# Mutating a minibinder against a Reelin domain-containing protein

The target was a Reelin domain-containing protein from Methylococcales.

Target sequence: MKPTHFIMLALLLTANVCWAYGGGGGGTKACSKPKFGNFAPDPKTEAQAGSEFSFMASKNTYPNTIKVALKGQPVELKVTDKNEAGFLVSGVVPQNLKGSFARVAISAESQGNCSGSDGWLLKIAP

Starting binder sequence: NKMLAFQIRQAFNVVKGMGKLSAFKPLILMLREVAKQVQVSESKREELFDVVKEMMNLYNEMKVYEGEISKSEYNDFADEMKQMVDKFAKVIQ

Folding the sequences together gives this model.
């Protein structure tokens, strides 16, 4: 007889432990994740190194938590409060990314301790 | 779920090794099905679907260059995809 019954029994015990650890503690408020849009330049538009990229972050975003990286390289941001429209976020395409594809990778936190991420692809001219 | 996370990372490695952008679409669709069925909290399930959406958007943006991309550009795409696969796997493990 193969020992598969012991492996299956162990998996069942692990599942029960997961249920036990899943109880207790709750937030008193729901959270809304940050949302991102109005990406510029559009993915079909070739970007120049040293040129500006931009996007909008939703009003519920904590603006000082917004982070952007291109190919893992963090980028310095300018964040402008646009009141009801949210935040206009901009940065500069790094010169060392000439001739590559790089996703503008966005992360941020929002009210109620939510986090979110988004991004779009840039084709960067040689 | 640790075994599933490992299998997902291995599936990515196989797909990347095929060297074709089109091979990523079946991987993304498989991850969408995993997100529907895996035993996680509803907040984690929402996070998994968000990752799948980001992966599909990246695929759709890149596929317009299929047949015209260099090996270096393919590797750029694969590296971005790997980051998303790793995020998916981390949520389920």
């Amino acid at each position: 007889m193969k020992p598969t019954h012991f492996i299956m029994l162990a998996l069942l015990l692990t599942a029960n432990v997961c249920w036990a650890y899943g109880g207790g503690g709750g937030g008193t408020k729901a959270c809304s994740k940050p949302k991102f849009g109005n990406f510029a330049p559009d993915p079909k538009t070739e970007a120049q190194a040293g040129s500006e990229f931009s996007f909008m972050a939703s009003k519920n975003t904590y603006p000082n938590t917004i982070k952007v990286a291109l190919k893992g390289q963090p980028v310095e941001l300018k964040v402008t409060d646009k009141n009801e429209a949210g935040f206009l976020v901009s940065g500069v395409v790094p010169q060392n990314l000439k001739g590559s594809f790089a996703r503008v990778a966005i992360s941020a936190e929002s009210q109620g301790n939510c986090s979110g991420s988004d991004g779009w692809l840039l084709k960067i001219a040689p | 779920n640790k075994m599933l996370a490992f299998q997902i990372r291995q599936a990515f490695n196989v797909v990347k090794g095929m060297g074709k952008l089109s091979a990523f679409k079946p991987l993304i669709l498989m991850l969408r099905e995993v997100a529907k069925q895996v035993q996680v909290s509803e907040s984690k399930r929402e996070e998994l679907f968000d990752v799948v959406k980001e992966m599909m958007n990246l695929y759709n943006e890149m596929k317009v260059y299929e047949g015209e991309i260099s090996k270096s550009e393919y590797n750029d795409f694969a590296d971005e995809m790997k980051q998303m696969v790793d995020k998916f796997a981390k949520v389920i493990q």

All structures and binding outcomes here are predictions from computed models, and none was measured.

Mutant 1. Binder methionine 62, which lay on helix 3 against target Phe101 and Leu121, was changed to phenylalanine. The mutation was predicted to make binding far worse. Phe62 touched only Leu121, and the binder shifted, breaking the salt bridge from its Glu54 to target Arg103. A rigid ring probably fitted poorly where flexible methionine had sat.

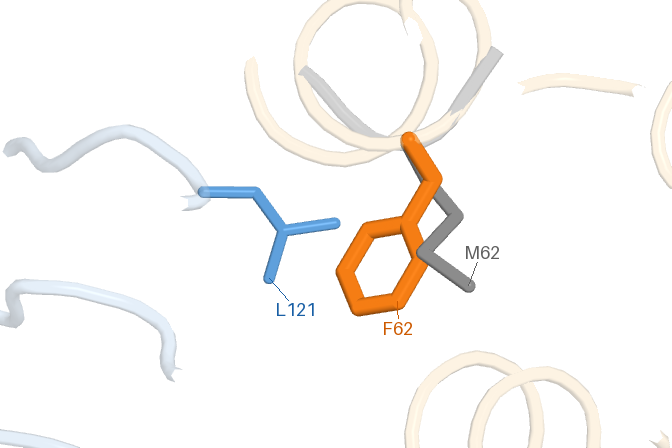
Methionine 62 to phenylalanine near target Leu121, with the old binder laid onto the new pose, the old side chain gray, the new one orange and target residues blue. The close-ups each come from a single predicted structure, whose polar contacts are dashed; the text follows the consensus of the predictions, so the two can differ.

Mutant 2. Binder lysine 87, on helix 4 and hydrogen-bonded to target Ser117, was changed to tyrosine. Benchmarked against the parent sequence, still the starting design, this mutant ranked lower for predicted binding. Tyr87 found no lasting partner, and binder Asp76 and Glu80 each lost a contact as the pose moved. The ring may have been unable to reproduce lysine's flexible reach.

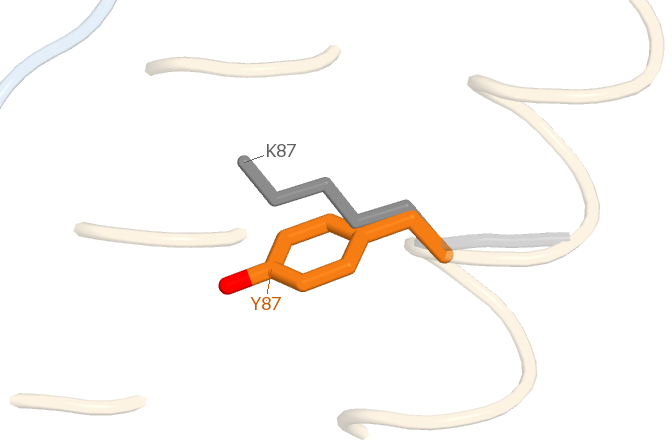
Lysine 87 to tyrosine, with the old binder laid onto the new pose and no target residue near enough to draw.

Mutant 3. Binder leucine 58, resting on target Leu121 from helix 3, was changed to tyrosine. Predicted binding rose, and this mutant became the parent sequence. Tyr58 lay against target Arg103 instead, plausibly because an aromatic face suits arginine's flat, charged end. Binder Tyr65 picked up Leu121, and binder Glu68 replaced Glu73 in the salt bridge to target Lys123.

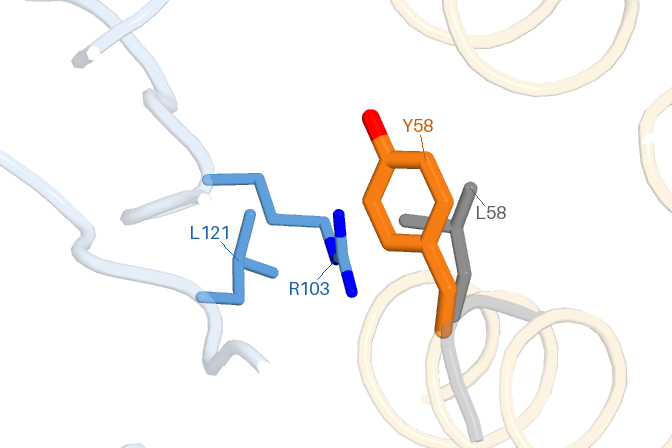
Leucine 58 to tyrosine, with target Arg103 and Leu121.

Mutant 4. Binder glutamate 61 was changed to isoleucine. From helix 3, it had touched target Trp120 and Leu121 and hydrogen-bonded to the Leu121 backbone. The mutation made modelled binding far worse. The binder could not be placed reliably, so contacts offered no explanation. A branched, nonpolar side chain might sit badly against the target's polar backbone.

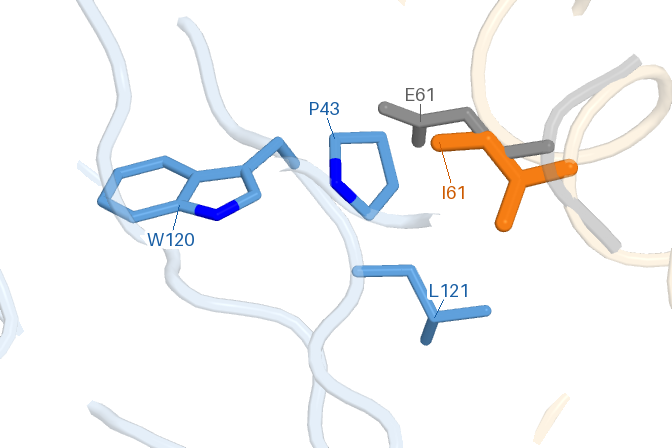
Glutamate 61 to isoleucine, with target Pro43, Trp120 and Leu121.

Mutant 5. Binder glutamate 73, touching target Phe101 from helix 4, was changed to aspartate. The mutant ranked above the parent sequence for predicted binding and replaced it. In an adjusted pose, Asp73 kept that contact while adding a hydrogen bond to the Phe101 backbone and a salt bridge to target Lys71. The shorter side chain apparently placed the same charge more usefully.

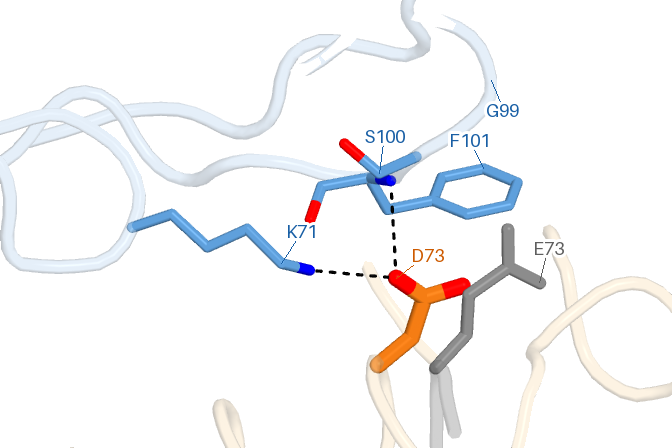
Glutamate 73 to aspartate, with target Lys71, Gly99, Ser100 and Phe101.

Mutant 6. Four binder mutations came together: tyrosine 58 to leucine, glutamate 61 to glutamine, glutamate 80 to phenylalanine and methionine 84 to lysine. Tyr58 and Glu80 had contacted target Arg103, Met84 had grazed it, and Glu61 had held target Trp120 and Leu121. Predicted binding dropped. Gln61 preserved the backbone hydrogen bond, and Leu58 and Phe80 still touched Arg103, but the salt bridge from position 80 was gone. Losing that bridge and the tyrosine may both have contributed.

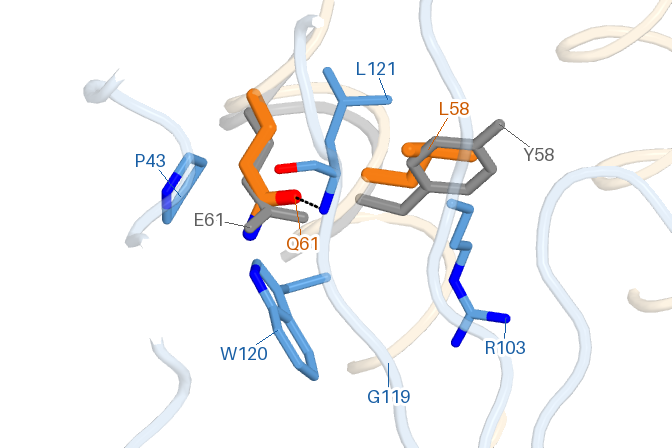
Glutamate 61 to glutamine and tyrosine 58 to leucine, with target Pro43, Arg103, Trp120 and Leu121.

Mutant 7. Binder glutamate 68, which touched target Phe101 and formed a salt bridge with Lys123, was changed to leucine. The binder was predicted to bind about as well, and the parent sequence was retained. Leu68 kept only the Phe101 contact, while binder Lys87 gained a hydrogen bond to target Ser117. The bridge seemed either dispensable or compensated for.

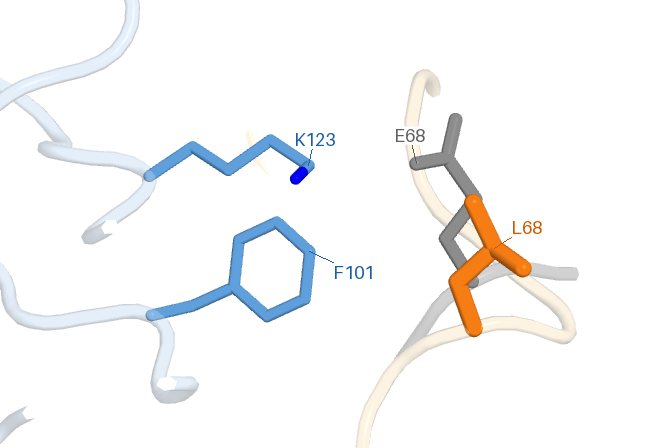
Glutamate 68 to leucine, with target Phe101 and Lys123.

Mutant 8. This binder combined asparagine 1 to glutamine, leucine 4 to alanine, glutamate 68 to arginine and aspartate 73 to methionine. The first two had no regular partners, whereas Glu68 and Asp73 touched target Phe101 and paired with Lys123 and Lys71, respectively. Against the parent sequence, it ranked far lower for predicted binding. Arg68 lost its contacts, and Met73 kept only its packing against Phe101. Removing two acids near target lysines was a likely cause, though no mutation was isolated.

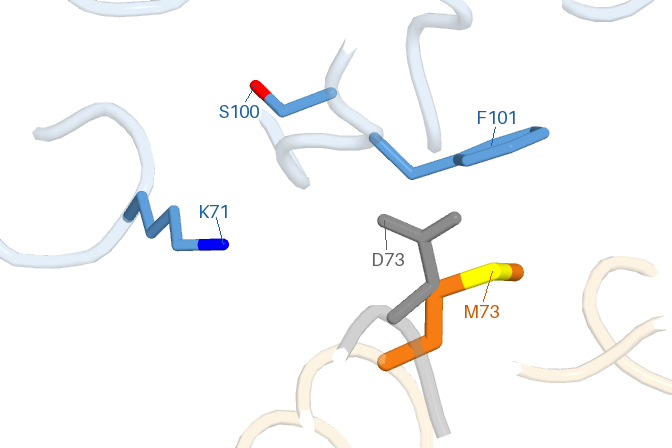
Aspartate 73 to methionine, with target Lys71, Ser100 and Phe101.

Mutant 9. Binder aspartate 50, salt-bridged to target Lys33 from helix 3, was changed to glycine. Predicted binding stayed about level, and the mutation was not kept. That bridge vanished, as did another between binder Glu46 and target Lys29. Charge pairs with this target loop probably added little, as is common when they are exposed to water.

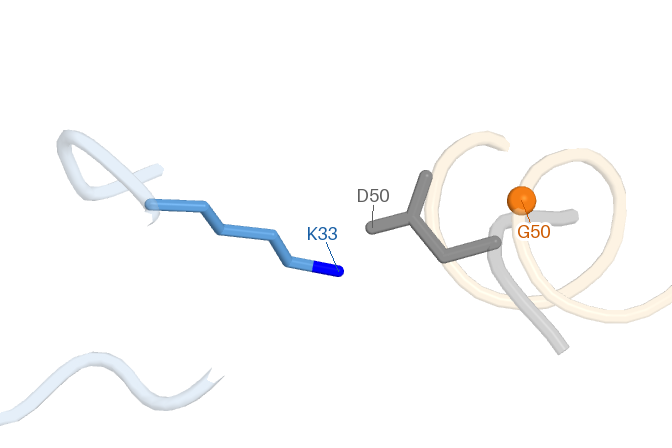
Aspartate 50 to glycine, with target Lys33.

Mutant 10. The binder received glutamine 7 to aspartate, proline 26 to valine, aspartate 50 to glutamate and glutamate 54 to aspartate. The first three had contacted target Asn16, Phe6 and Lys33, respectively, and Glu54 had bonded to target Arg103 and Ser117. Together, the mutations made computed binding far worse. Positions 7 and 26 disengaged, and Glu50 only brushed Lys33. Asp54 kept Ser117 but lost Arg103 and sat near target Asp118, so repulsion may have added to the losses.

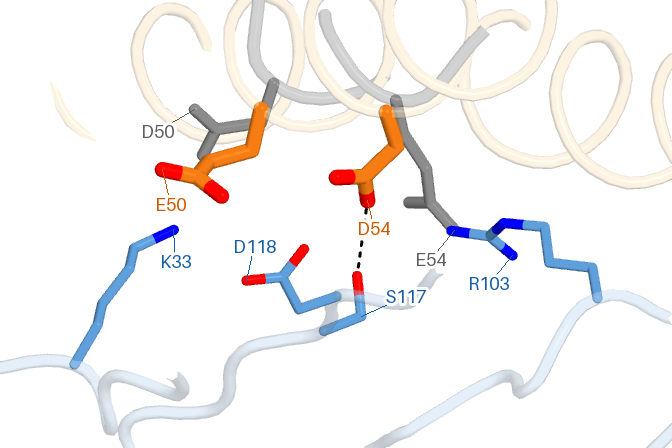
Glutamate 54 to aspartate and aspartate 50 to glutamate, with target Lys33, Arg103, Ser117 and Asp118.

Mutant 11. Binder glutamate 61, the partner of target Trp120 and Leu121, was changed to serine. The mutant ranked about equally with the parent sequence for predicted binding and was set aside. Ser61 touched Leu121 without the backbone hydrogen bond. Isoleucine's penalty therefore probably arose from its shape or nonpolar character more than from losing that bond.

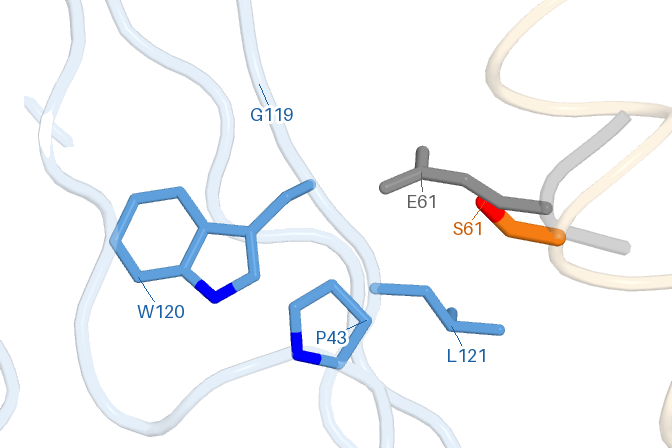
Glutamate 61 to serine, with target Pro43, Gly119, Trp120 and Leu121.

Mutant 12. The same binder residue beside target Trp120 and Leu121, glutamate 61, was changed to glutamine. Expected binding held roughly steady, leaving the parent sequence in place. Gln61 kept both the packing and the backbone hydrogen bond with Leu121, suggesting that this position did not need a negative charge.

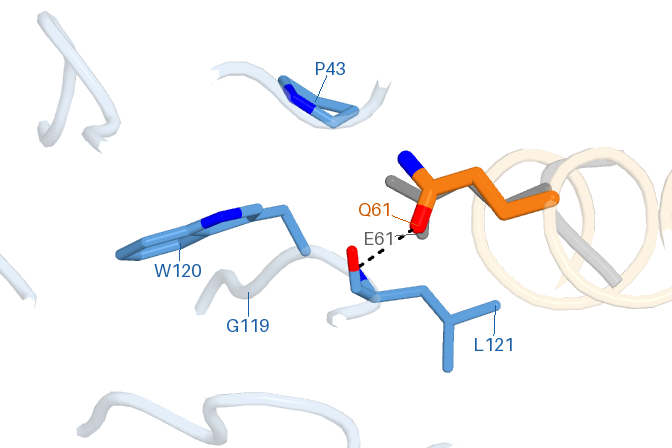
Glutamate 61 to glutamine, with target Pro43, Gly119, Trp120 and Leu121.

Mutant 13. This binder combined glutamine 7 to tyrosine, aspartate 50 to tryptophan, tyrosine 65 to phenylalanine and aspartate 76 to asparagine. On the target, Gln7 had contacted Asn16, Asp50 had paired with Lys33 and Asp76 with Lys71, and Tyr65 had touched Phe101, Leu121 and Lys123 while hydrogen-bonding to the Pro43 backbone. The set was predicted to improve binding, and all four entered the parent sequence. Trp50 hydrogen-bonded to the target Ser117 backbone, Phe65 packed against all four of tyrosine's partners, Asn76 still touched Lys71, and Tyr7 had no stable partner. Binder Glu54 gained a hydrogen bond to the target Asp118 backbone, while binder Glu80 left target Arg103. New backbone bonds and packing may have outweighed the lost salt bridges, but no single mutation could be credited.

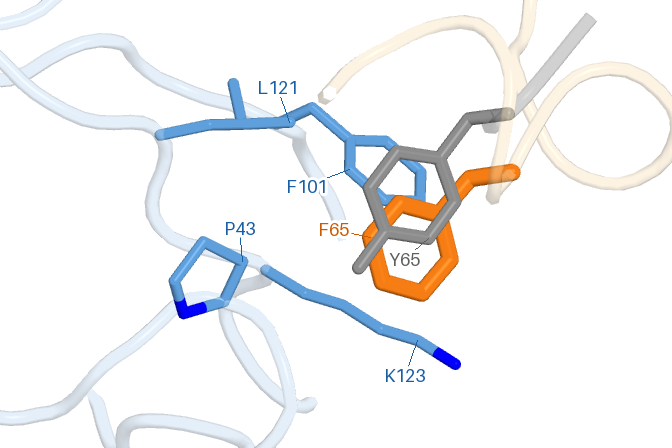
Tyrosine 65 to phenylalanine, with target Pro43, Phe101, Leu121 and Lys123.

Mutant 14. Binder arginine 45, on helix 3 without a persistent target contact, was changed to tryptophan. Compared with the new parent sequence, the mutant ranked about equally for predicted binding and was not adopted. Trp45 found no partner either, so the position probably lay outside the working interface.

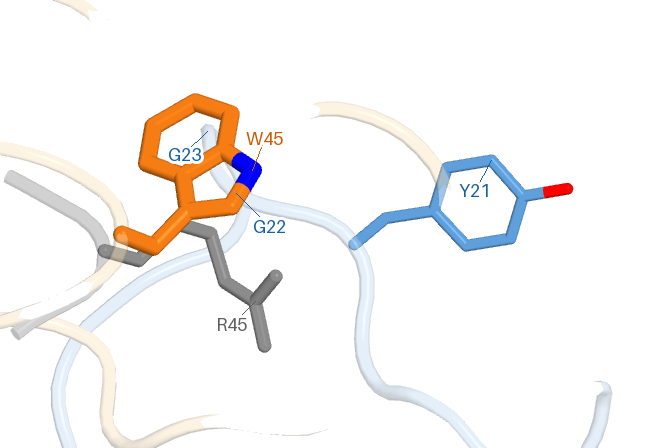
Arginine 45 to tryptophan, with target Tyr21, Gly22 and Gly23.

Mutant 15. Binder glutamate 68, still against target Phe101 and paired with Lys123, was changed to glutamine. Modelled binding stayed about level, and the parent sequence stood. Gln68 left Phe101 and exchanged the salt bridge for a hydrogen bond to Lys123. As with leucine, the charge appeared optional.

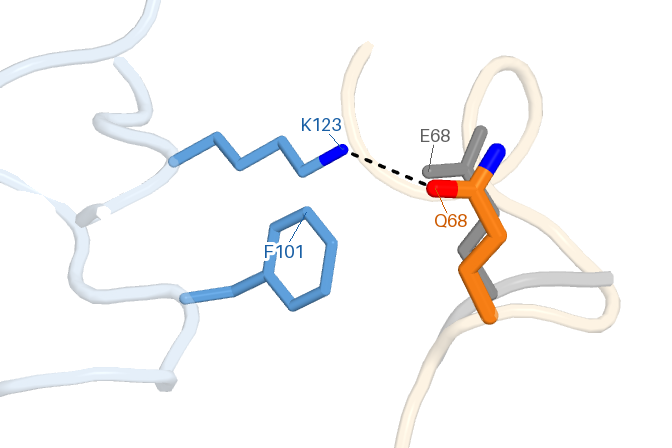
Glutamate 68 to glutamine, with target Phe101 and Lys123.

Mutant 16. The binder mutation glutamate 54 to aspartate was now made alone. Glu54 had formed a salt bridge with target Arg103 and hydrogen bonds with Ser117 and the Asp118 backbone. The mutation made predicted binding far worse. In a shifted pose, Asp54 kept the bridge but lost both hydrogen bonds and remained near the negative Asp118. One carbon shorter, it probably could not reach all its partners at once.

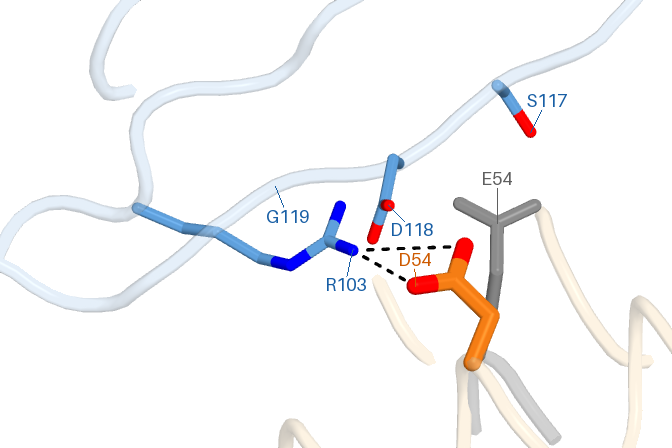
Glutamate 54 to aspartate, with target Arg103, Ser117, Asp118 and Gly119.

Mutant 17. The binder received leucine 4 to glutamine, glutamate 46 to proline, methionine 62 to tyrosine and phenylalanine 65 to glutamate. Leu4 had no regular partner, Glu46 had paired with target Lys29, and Met62 and Phe65 had covered the patch around target Leu121. The mutant ranked far below the parent sequence for predicted binding. No dependable structure of the complex emerged. Proline in a helix, a ring at position 62 and a charge on a nonpolar patch were all plausible causes.

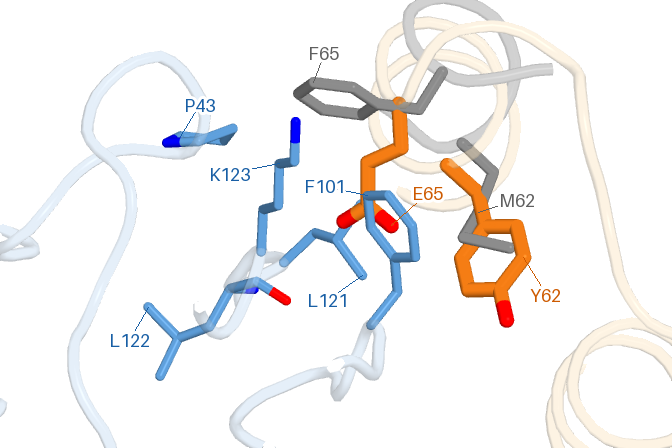
Phenylalanine 65 to glutamate and methionine 62 to tyrosine, laid onto the earlier design's pose, with target Pro43, Phe101, Leu121 and Lys123.

Mutant 18. Binder valine 14, on helix 1 with no consistent target contact, was changed to tyrosine. Computed binding remained about level, and the mutation was not carried forward. Tyr14 touched target Pro3, Thr4 and Ile7, while binder Phe65 lost target Pro43. Contacts near the target's N-terminus, outside the main site, seemed to bring little net benefit.

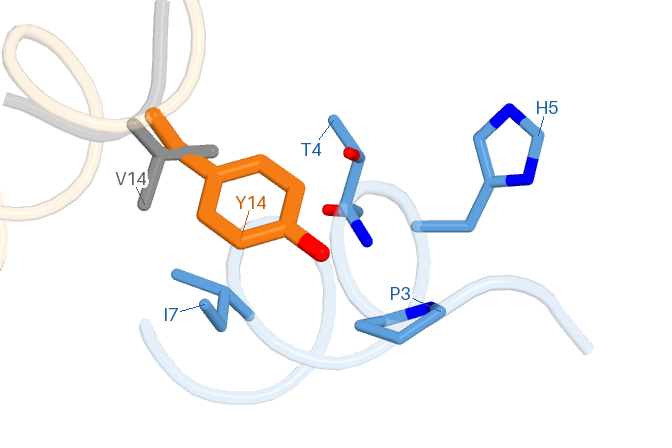
Valine 14 to tyrosine, with target Pro3, Thr4, His5 and Ile7.

Mutant 19. Binder glutamate 54, which linked target Arg103, Ser117 and Asp118, was changed to lysine. The binder was predicted to bind worse. Lys54 hydrogen-bonded to Ser117 and its backbone, but the Arg103 bridge disappeared, as did the hydrogen bond from binder Trp50. Lysine's length may have preserved some bonding, while its positive charge could not pair with arginine.

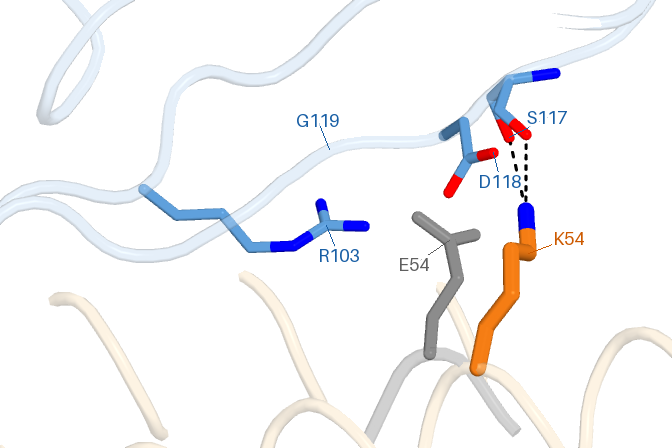
Glutamate 54 to lysine, with target Arg103, Ser117, Asp118 and Gly119.

The best design was mutant 13, which had a confidently modelled interface and was predicted to bind far better than the start. It carried leucine 58 to tyrosine and glutamate 73 to aspartate, together with glutamine 7 to tyrosine, aspartate 50 to tryptophan, tyrosine 65 to phenylalanine and aspartate 76 to asparagine.

Final binder sequence: NKMLAFYIRQAFNVVKGMGKLSAFKPLILMLREVAKQVQVSESKREELFWVVKEMMNYYNEMKVFEGEISKSDYNNFADEMKQMVDKFAKVIQ

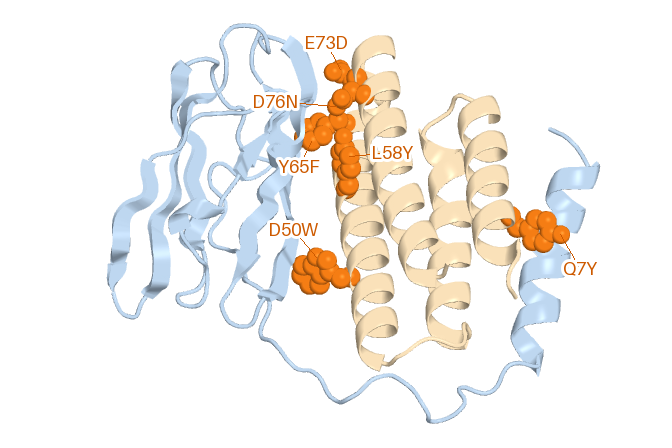
The final complex, with the target pale blue, the binder pale orange and side chains that differ from the start as orange spheres.

The predictions favored a binder whose helices 3 and 4 covered the target strands bearing Phe101, Arg103 and Ser117 through Lys123. On the binder, they favored flexible methionine at 62 and an aromatic ring at 65 over target Leu121, and tyrosine at 58 against target Arg103. Acid length mattered in both directions: position 54 preferred glutamate, which spanned target Arg103, Ser117 and the Asp118 backbone, whereas position 73 preferred aspartate, which joined target Lys71 and the Phe101 backbone. Binder Tyr7, Trp50, Phe65 and Asn76 were supported only as a group.

Binder position 61 accepted polar side chains of different sizes, position 68 tolerated neutral ones, and added bulk at 14 or 45 brought no predicted gain. The models disfavored isoleucine at 61, phenylalanine at 62, tyrosine at 87, and either shortening or reversing the charge of the glutamate at 54.